# Substitutions in a minibinder against a hydrogenase maturation protease

The target was a bacterial hydrogenase maturation protease, or possibly one domain of it. Its binding site was a largely nonpolar helical surface bordered by loops.

Target sequence: MKTLVLGLGNSILSDDGVGIRAAHEVANQLSNPQVTVVETSAAGLSLLDSIVGYDKVIIIDAIQTEKGEAGQIYRMGTADFSCTKHFSSPHQINLVTALELGKMLNLAMPQEIVVFAVEAEDITSFSEKCTLEVEKAIPIVVKMVLEELVS

Starting binder, 72 residues: MRRISISALNPAERRAAIAMARRLLRALDENPYGDIDVDYSEPADPDVTLIAHLRVDRRRGELEVSLEAFRN

The predicted pose of the binder on its target:
């Protein structure tokens, strides 16, 4: 099984960097040659090119919801994307756009996509550090991703 | 004008559809955080027109994307 771990975000916008931070730590702890880890703020074409050809893609990203608490972690599978009409992350919109276009063109799309989303408090301040509760979530989401890779 | 399946396109028409999809993806690359509202209409060959639409409303978190082929 060829698996991609994809950290999405912008590492200089506080909690918007949580996906990149977590993916970096996954790469540091990883010893499986079947798993590739990529950190990116790219959207569109580069995003589609990154995911084509993998069997499984695990994405780590920030999210802001109406009722979520900072540092809360959500796991979303492929079925959850087909039911969602509202997206709480610019990176999630970009991802879904790439998935839809790849599917329309019958490209070699991954059969399994899992998103671990971390509830963000601040995605606008210039900082390489996340807010307190989001910082606490990083080791937790890293463990969840490592467990997902073993399943 | 009659809508046809993307899977029914011949190789040249499919190549045109891929190019149009990549153009939509470049619009995302150029504006990954802002709103997008683009429409493209291009002939794939004399008998087939490709129509694509991408609308992203970041404030509402809404996405509309389509790529369709039509036979004249």
């Amino acid at each position: 099984m060829k698996t991609l771990v994809l950290g999405l975000g912008n590492s200089i916008l506080s909690d918007d960097g949580v996906g990149i931070r977590a993916a970096h730590e996954v790469a540091n702890q990883l010893s499986n040659p079947q798993v590739t880890v990529v950190e990116t703020s790219a959207a569109g074409l580069s995003l589609l090119d990154s995911i084509v050809g993998y069997d499984k893609v695990i994405i780590i990203d920030a999210i802001q919801t109406e009722k979520g608490e900072a540092g809360q972690i959500y796991r979303m599978g492929t079925a959850d994307f087909s039911c969602t009409k509202h997206f709480s992350s610019p990176h999630q919109i970009n991802l879904v756009t790439a998935l839809e276009l790849g599917k329309m063109l019958n490209l070699a799309m991954p059969q399994e996509i899992v998103v671990f989303a971390v509830e963000a408090e601040d995605i606008t301040s210039f900082s390489e550090k996340c807010t307190l509760e989001v910082e606490k979530a990083i080791p937790i989401v890293v463990k969840m991703v490592l467990e997902e890779l073993v399943s | 004008m009659r809508r046809i399946s993307i899977s029914a396109l011949n190789p040249a028409e499919r190549r045109a559809a891929i190019a149009m999809a990549r153009r939509l993806l470049r619009a995302l690359d150029e504006n990954p955080y802002g709103d997008i509202d683009v429409d493209y209409s291009e002939p794939a060959d004399p008998d087939v027109t490709l129509i694509a639409h991408l609308r992203v409303d970041r404030r509402r978190g809404e996405l509309e994307v389509s790529l369709e082929a039509f036979r004249n």

The binder faced this site mainly through helix 1 and strand 3. All structures and outcomes here were predicted by computation, and none was measured. Each mutant was built on the running best and compared with it.

## D29W+R60T

Binder D29, in helix 1, touched target G44 and hydrogen-bonded to the L45 backbone, while the backbone of binder loop residue R60 bonded to target H86. D29W+R60T was predicted to make the binder stickier, and became the running best.

W29 lay against target A43, and T60 kept the H86 bond, which needed no particular side chain. Neither substitution could be credited alone.

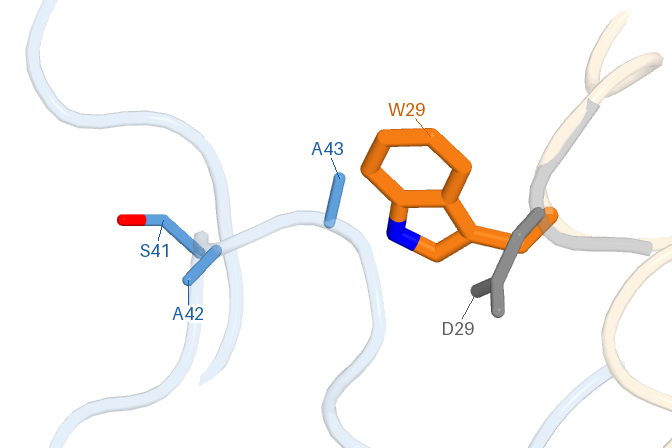
D29W near target S41, A42 and A43, with the old binder laid onto the new pose (old side chain gray, new orange, target blue). The close-ups each come from a single predicted structure, whose polar contacts are dashed; a bond that most other predictions lack is treated as absent in the text.

## V56L+G61Y

Binder V56, in strand 2, rested on target I93, and binder G61, in strand 3, shared a backbone hydrogen bond with target F87. Upon V56L+G61Y, the complex was predicted to form far less readily, and the pair was dropped.

No reliable binding arrangement emerged. Tyrosine may have crowded the backbone pairing, although the longer leucine could also have contributed.

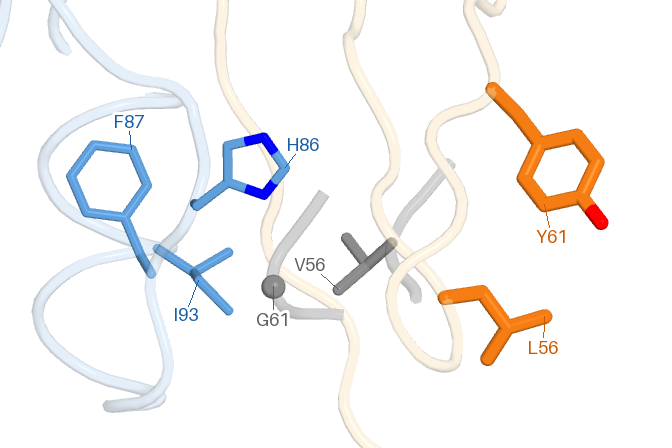
V56L+G61Y laid onto the earlier pose, with target H86, F87 and I93.

## G61W

This mutant changed only binder G61, the backbone partner of target F87. G61W rendered the binder far less potent at binding in the prediction, and was discarded.

Again the binder could not be placed with confidence. Both aromatic replacements fared badly, suggesting that the position needed glycine's small size or backbone flexibility.

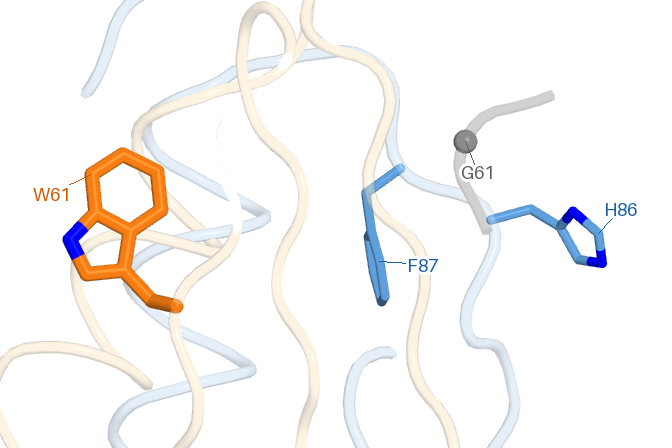
G61W laid onto the earlier pose, with target H86 and F87.

## R14L+A17K+L28I

In binder helix 1, R14 hydrogen-bonded to the target backbone at L105 and N106, A17 grazed target L105, and L28 contacted target I93, N94 and T97. The mutant was modelled as a severely compromised binder and was not kept.

Its placement was too uncertain to read contacts from. Lost hydrogen bonding, a charge beside target L105 and a β-branched residue in the helix were all possible causes.

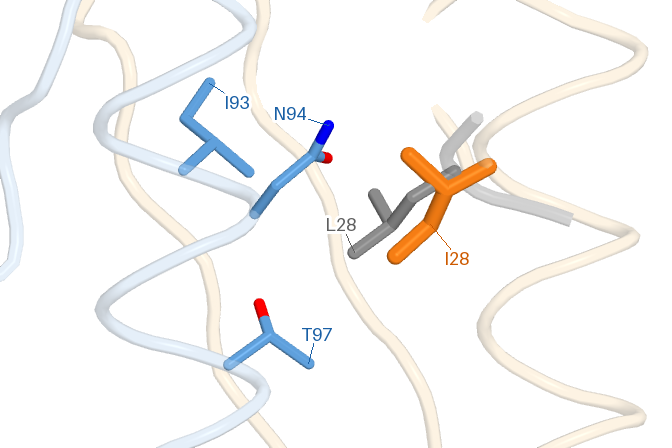
L28I laid onto the earlier pose, with target I93, N94 and T97.

## L28S

Binder L28 sat against the target helix at I93, N94 and T97. In the L28S mutant, predicted recognition of the target was far poorer than in the running best, so leucine stayed.

Serine hydrogen-bonded to target N94 but gave up leucine's packing. The polar bond probably could not repay the loss of buried nonpolar surface.

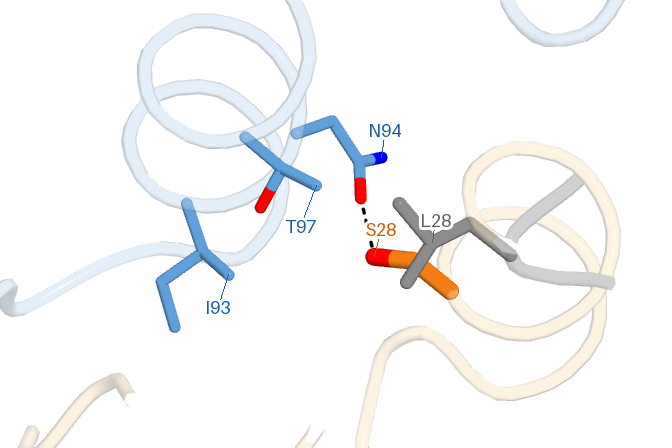
L28S with target I93, N94 and T97.

## L28F

The same binder leucine, facing target I93, N94 and T97, was exchanged for an aromatic ring. Against the running best, L28F was computed to bind far more weakly, and was rejected.

F28 reached target I93 and N94 but not T97, and binder P32 and E62 lost target P90 and H86, respectively. Taken with serine, this suggested that fit mattered as well as hydrophobicity.

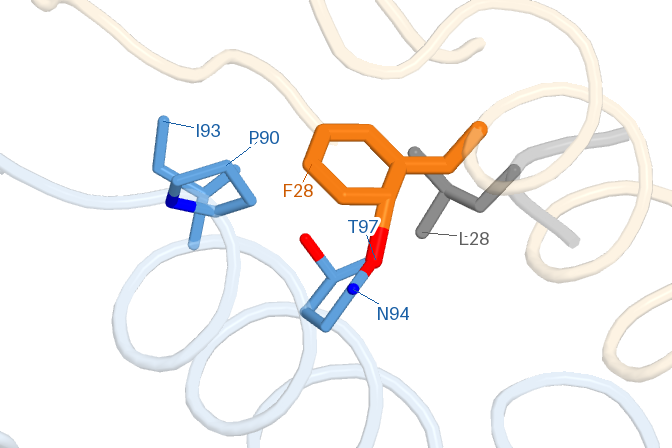
L28F with target P90, I93, N94 and T97.

## R14H+P46D+H53T

Binder R14 bonded to the target backbone at L105 and N106, whereas binder P46 (loop) and H53 (strand 2) had no lasting target contact. R14H+P46D+H53T made the modelled binder stickier and became the running best.

H14 kept only the L105 bond, and D46 and T53 stayed off the interface. The contacts did not explain the gain, and no single substitution could be credited.

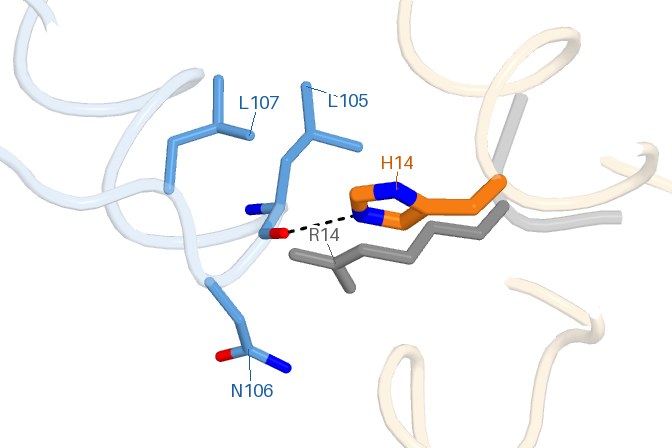
R14H with target L105, N106 and L107.

## S7Y+H14M+T60N

Binder loop residue S7 brushed target N106, H14 bonded to the backbone of target L105, and the T60 backbone bonded to target H86. With these substitutions the complex was expected to form less readily, and the running best stood.

Y7 and N60 behaved like their predecessors, but M14 only skimmed L105. Methionine's inability to donate a side-chain hydrogen bond was a plausible cause, though it was not tested alone.

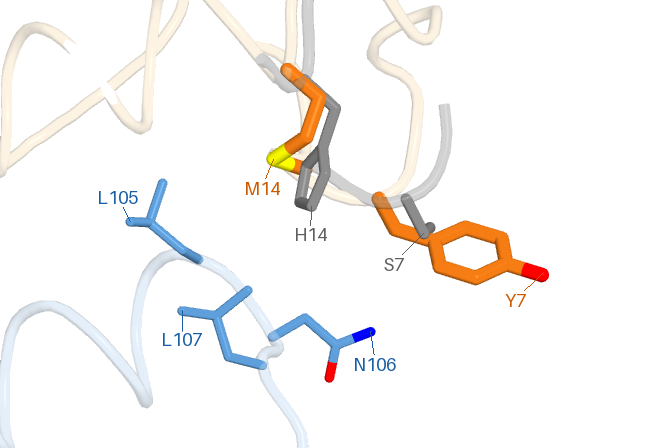
S7Y+H14M with target L105, N106 and L107.

## A17F+L63H+V65I

Binder A17 lightly touched target L105; in strand 3, L63 met target V96, and V65 met target E100 and L101. A17F+L63H+V65I left the binder with far lower predicted binding potency, and was dropped.

F17 leaned on target L105, H63 shifted to target F87, I93 and T97, and I65 touched target T97 and L101. However, binder H14 lost its hydrogen bond, and binder R22 its salt bridge to target D49. Bulk at 17 may have displaced helix 1, or histidine may have suited its nonpolar neighbours poorly.

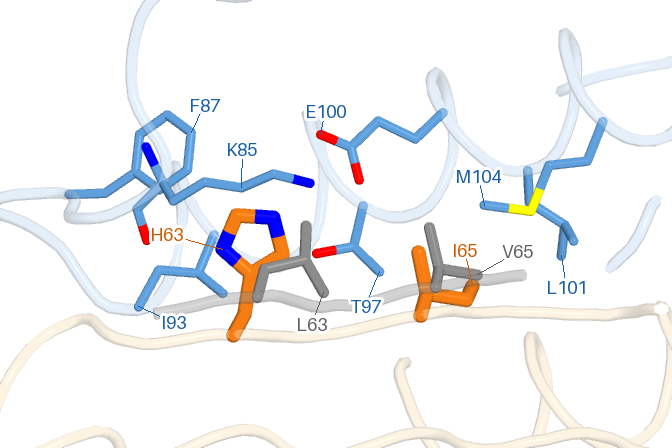
L63H+V65I with target K85, F87, I93, T97, E100, L101 and M104.

## W29D

Binder W29 covered target A42, A43 and G44, and this substitution restored the starting aspartate. The mutant behaved as an improved binder in the prediction and became the running best.

D29 touched target A43 and hydrogen-bonded to the G44 and L45 backbone. A carboxylate can accept bonds from free amide groups at the start of a helix, which probably outweighed tryptophan's packing. The earlier gain from D29W+R60T may therefore have owed little to tryptophan.

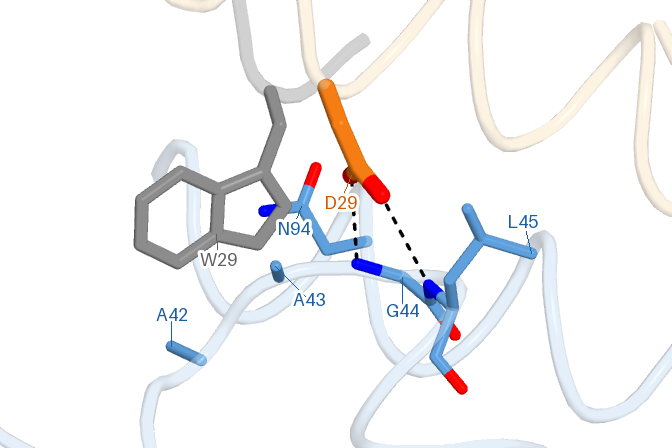
W29D with target A42, A43, G44, L45 and N94.

## R22K

Binder R22, in helix 1, lay along target L45 and formed a salt bridge with D49. In the R22K mutant, computed recognition about equalled that of the running best, which was retained.

Lysine made both interactions, suggesting that either long, positively charged side chain could serve.

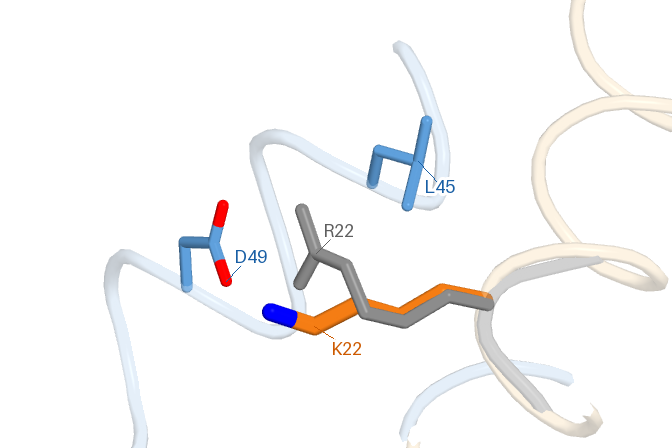
R22K with target L45 and D49.

## I6L+S66L

Binder loop residue I6 contacted target L105, and strand 3 residue S66 just reached target M104. The mutant and the running best were predicted to bind about equally, and the pair was not adopted.

L6 moved to target M104, while L66 remained marginal. These peripheral positions appeared tolerant of leucine.

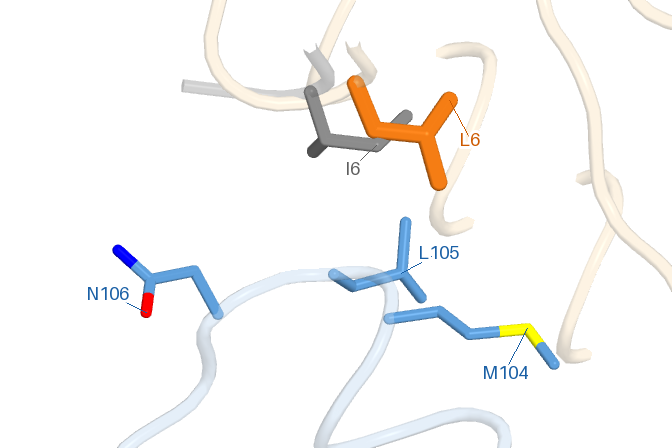
I6L with target M104, L105 and N106.

## I18V+R22K+P43R

In binder helix 1, I18 touched target L105 and L107, and R22 engaged target L45 and D49; P43, in strand 1, had no steady partner. The substitutions left the modelled binder about as sticky as before, and were not carried forward.

The shorter V18 kept L105 but lost L107, K22 preserved the salt bridge, and R43 stayed off the interface. The L107 contact seemed dispensable.

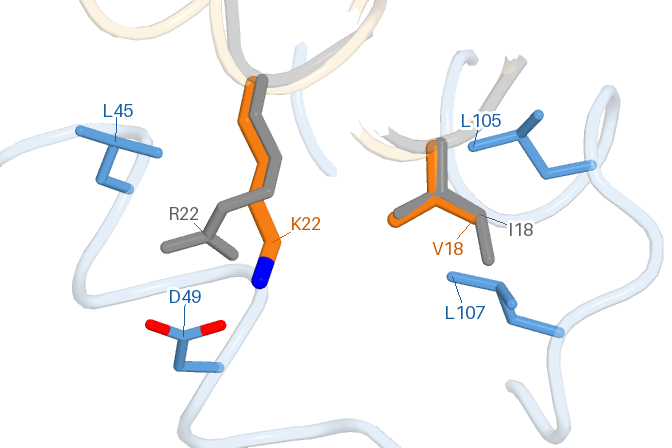
I18V+R22K with target L45, D49, L105 and L107.

## A21V+L25I

In binder helix 1, A21 faced target L101, and L25 nestled among target G44, L45, L48, T97, A98 and L101. Upon A21V+L25I, the modelled complex formed far less readily, and the pair was rejected.

V21 added target L105, but I25 retained only L101, and binder H14 lost its hydrogen bond. Isoleucine may have fitted the pocket poorly, or valine may have propped the helix away from it.

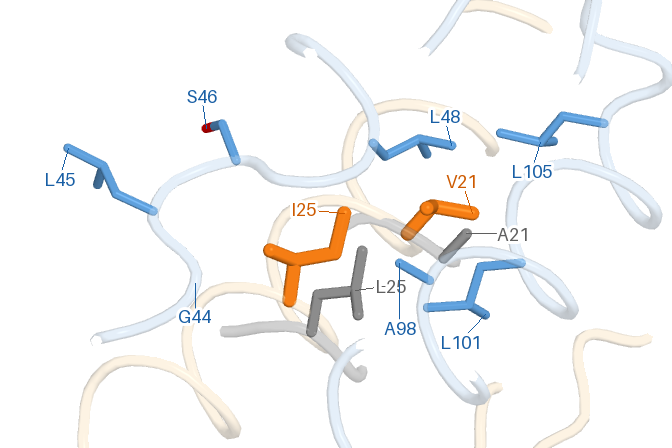
A21V+L25I with target G44, L45, S46, L48, A98, L101 and L105.

## A17V

Binder A17 made only glancing contact with target L105. A17V was predicted to render the binder far less potent at binding, so alanine stayed.

V17 found no steady contact, binder I6 and H14 lost their hold on target L105, and binder I18 lost target L107. Every mutant with a larger residue at 17 fared badly, suggesting that a small side chain let this part of the helix seat properly.

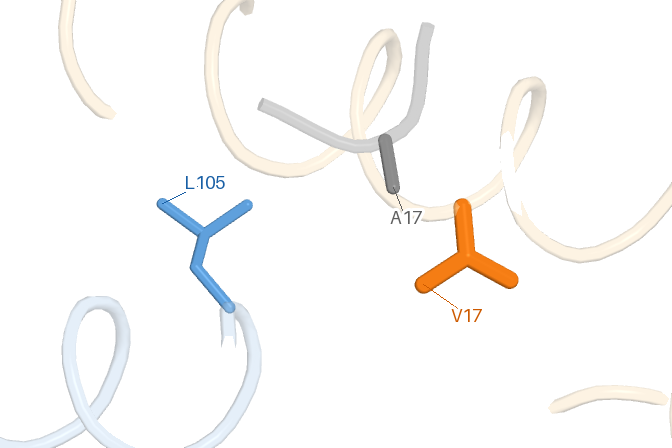
A17V with target L105.

## L28F+E62G

Binder L28 now touched target N94 and T97, and strand 3 residue E62 rested against target H86. Compared with the running best, the mutant was expected to bind far more weakly, and was discarded.

F28 added target I93, but G62 lost target H86 and binder I18 lost target L105. Phenylalanine had already fared badly alone, and glycine may also have loosened the strand.

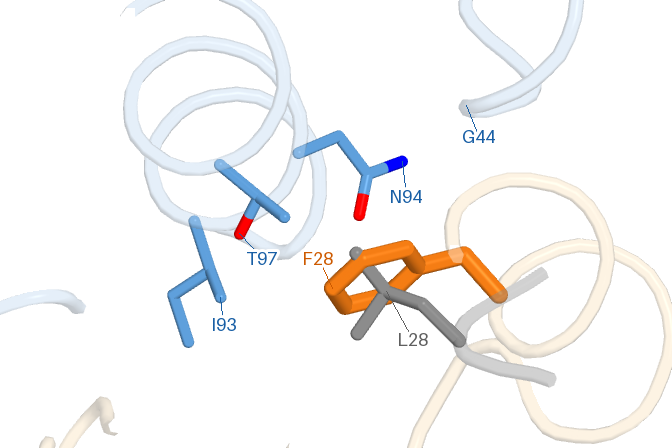
L28F with target G44, I93, N94 and T97.

## The final design and what the target favored

The overall best was the design left after W29D. It differed from the start by R14H+P46D+H53T+R60T and was predicted to be a far better binder.

Final binder: MRRISISALNPAEHRAAIAMARRLLRALDENPYGDIDVDYSEPADDDVTLIATLRVDRRTGELEVSLEAFRN

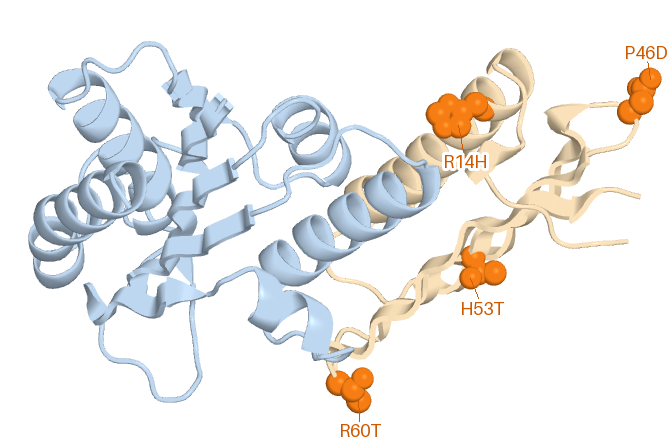
The whole final complex, with the target pale blue, the binder pale orange and side chains that differ from the start as orange spheres.

The predictions favored a closely fitted nonpolar face on binder helix 1: leucine at 25 between the target helices, leucine at 28 against target N94 and T97, and alanine at 17 and possibly 21. Around it they favored a hydrogen-bond donor at 14 for the target L105 backbone, aspartate at 29 for the target G44 and L45 backbone, and arginine or lysine at 22 for target D49.

On strand 3, the favored design kept glycine at 61, backbone bonds to target K85 and F87, and aliphatic residues at 63, 65 and 67 against target V96, L101 and L105. Conservative changes at binder positions 6 and 18 were tolerated. The predictions argued against aromatics at 61, larger residues at 17, serine or phenylalanine at 28, and β-branching at 21 and 25 together.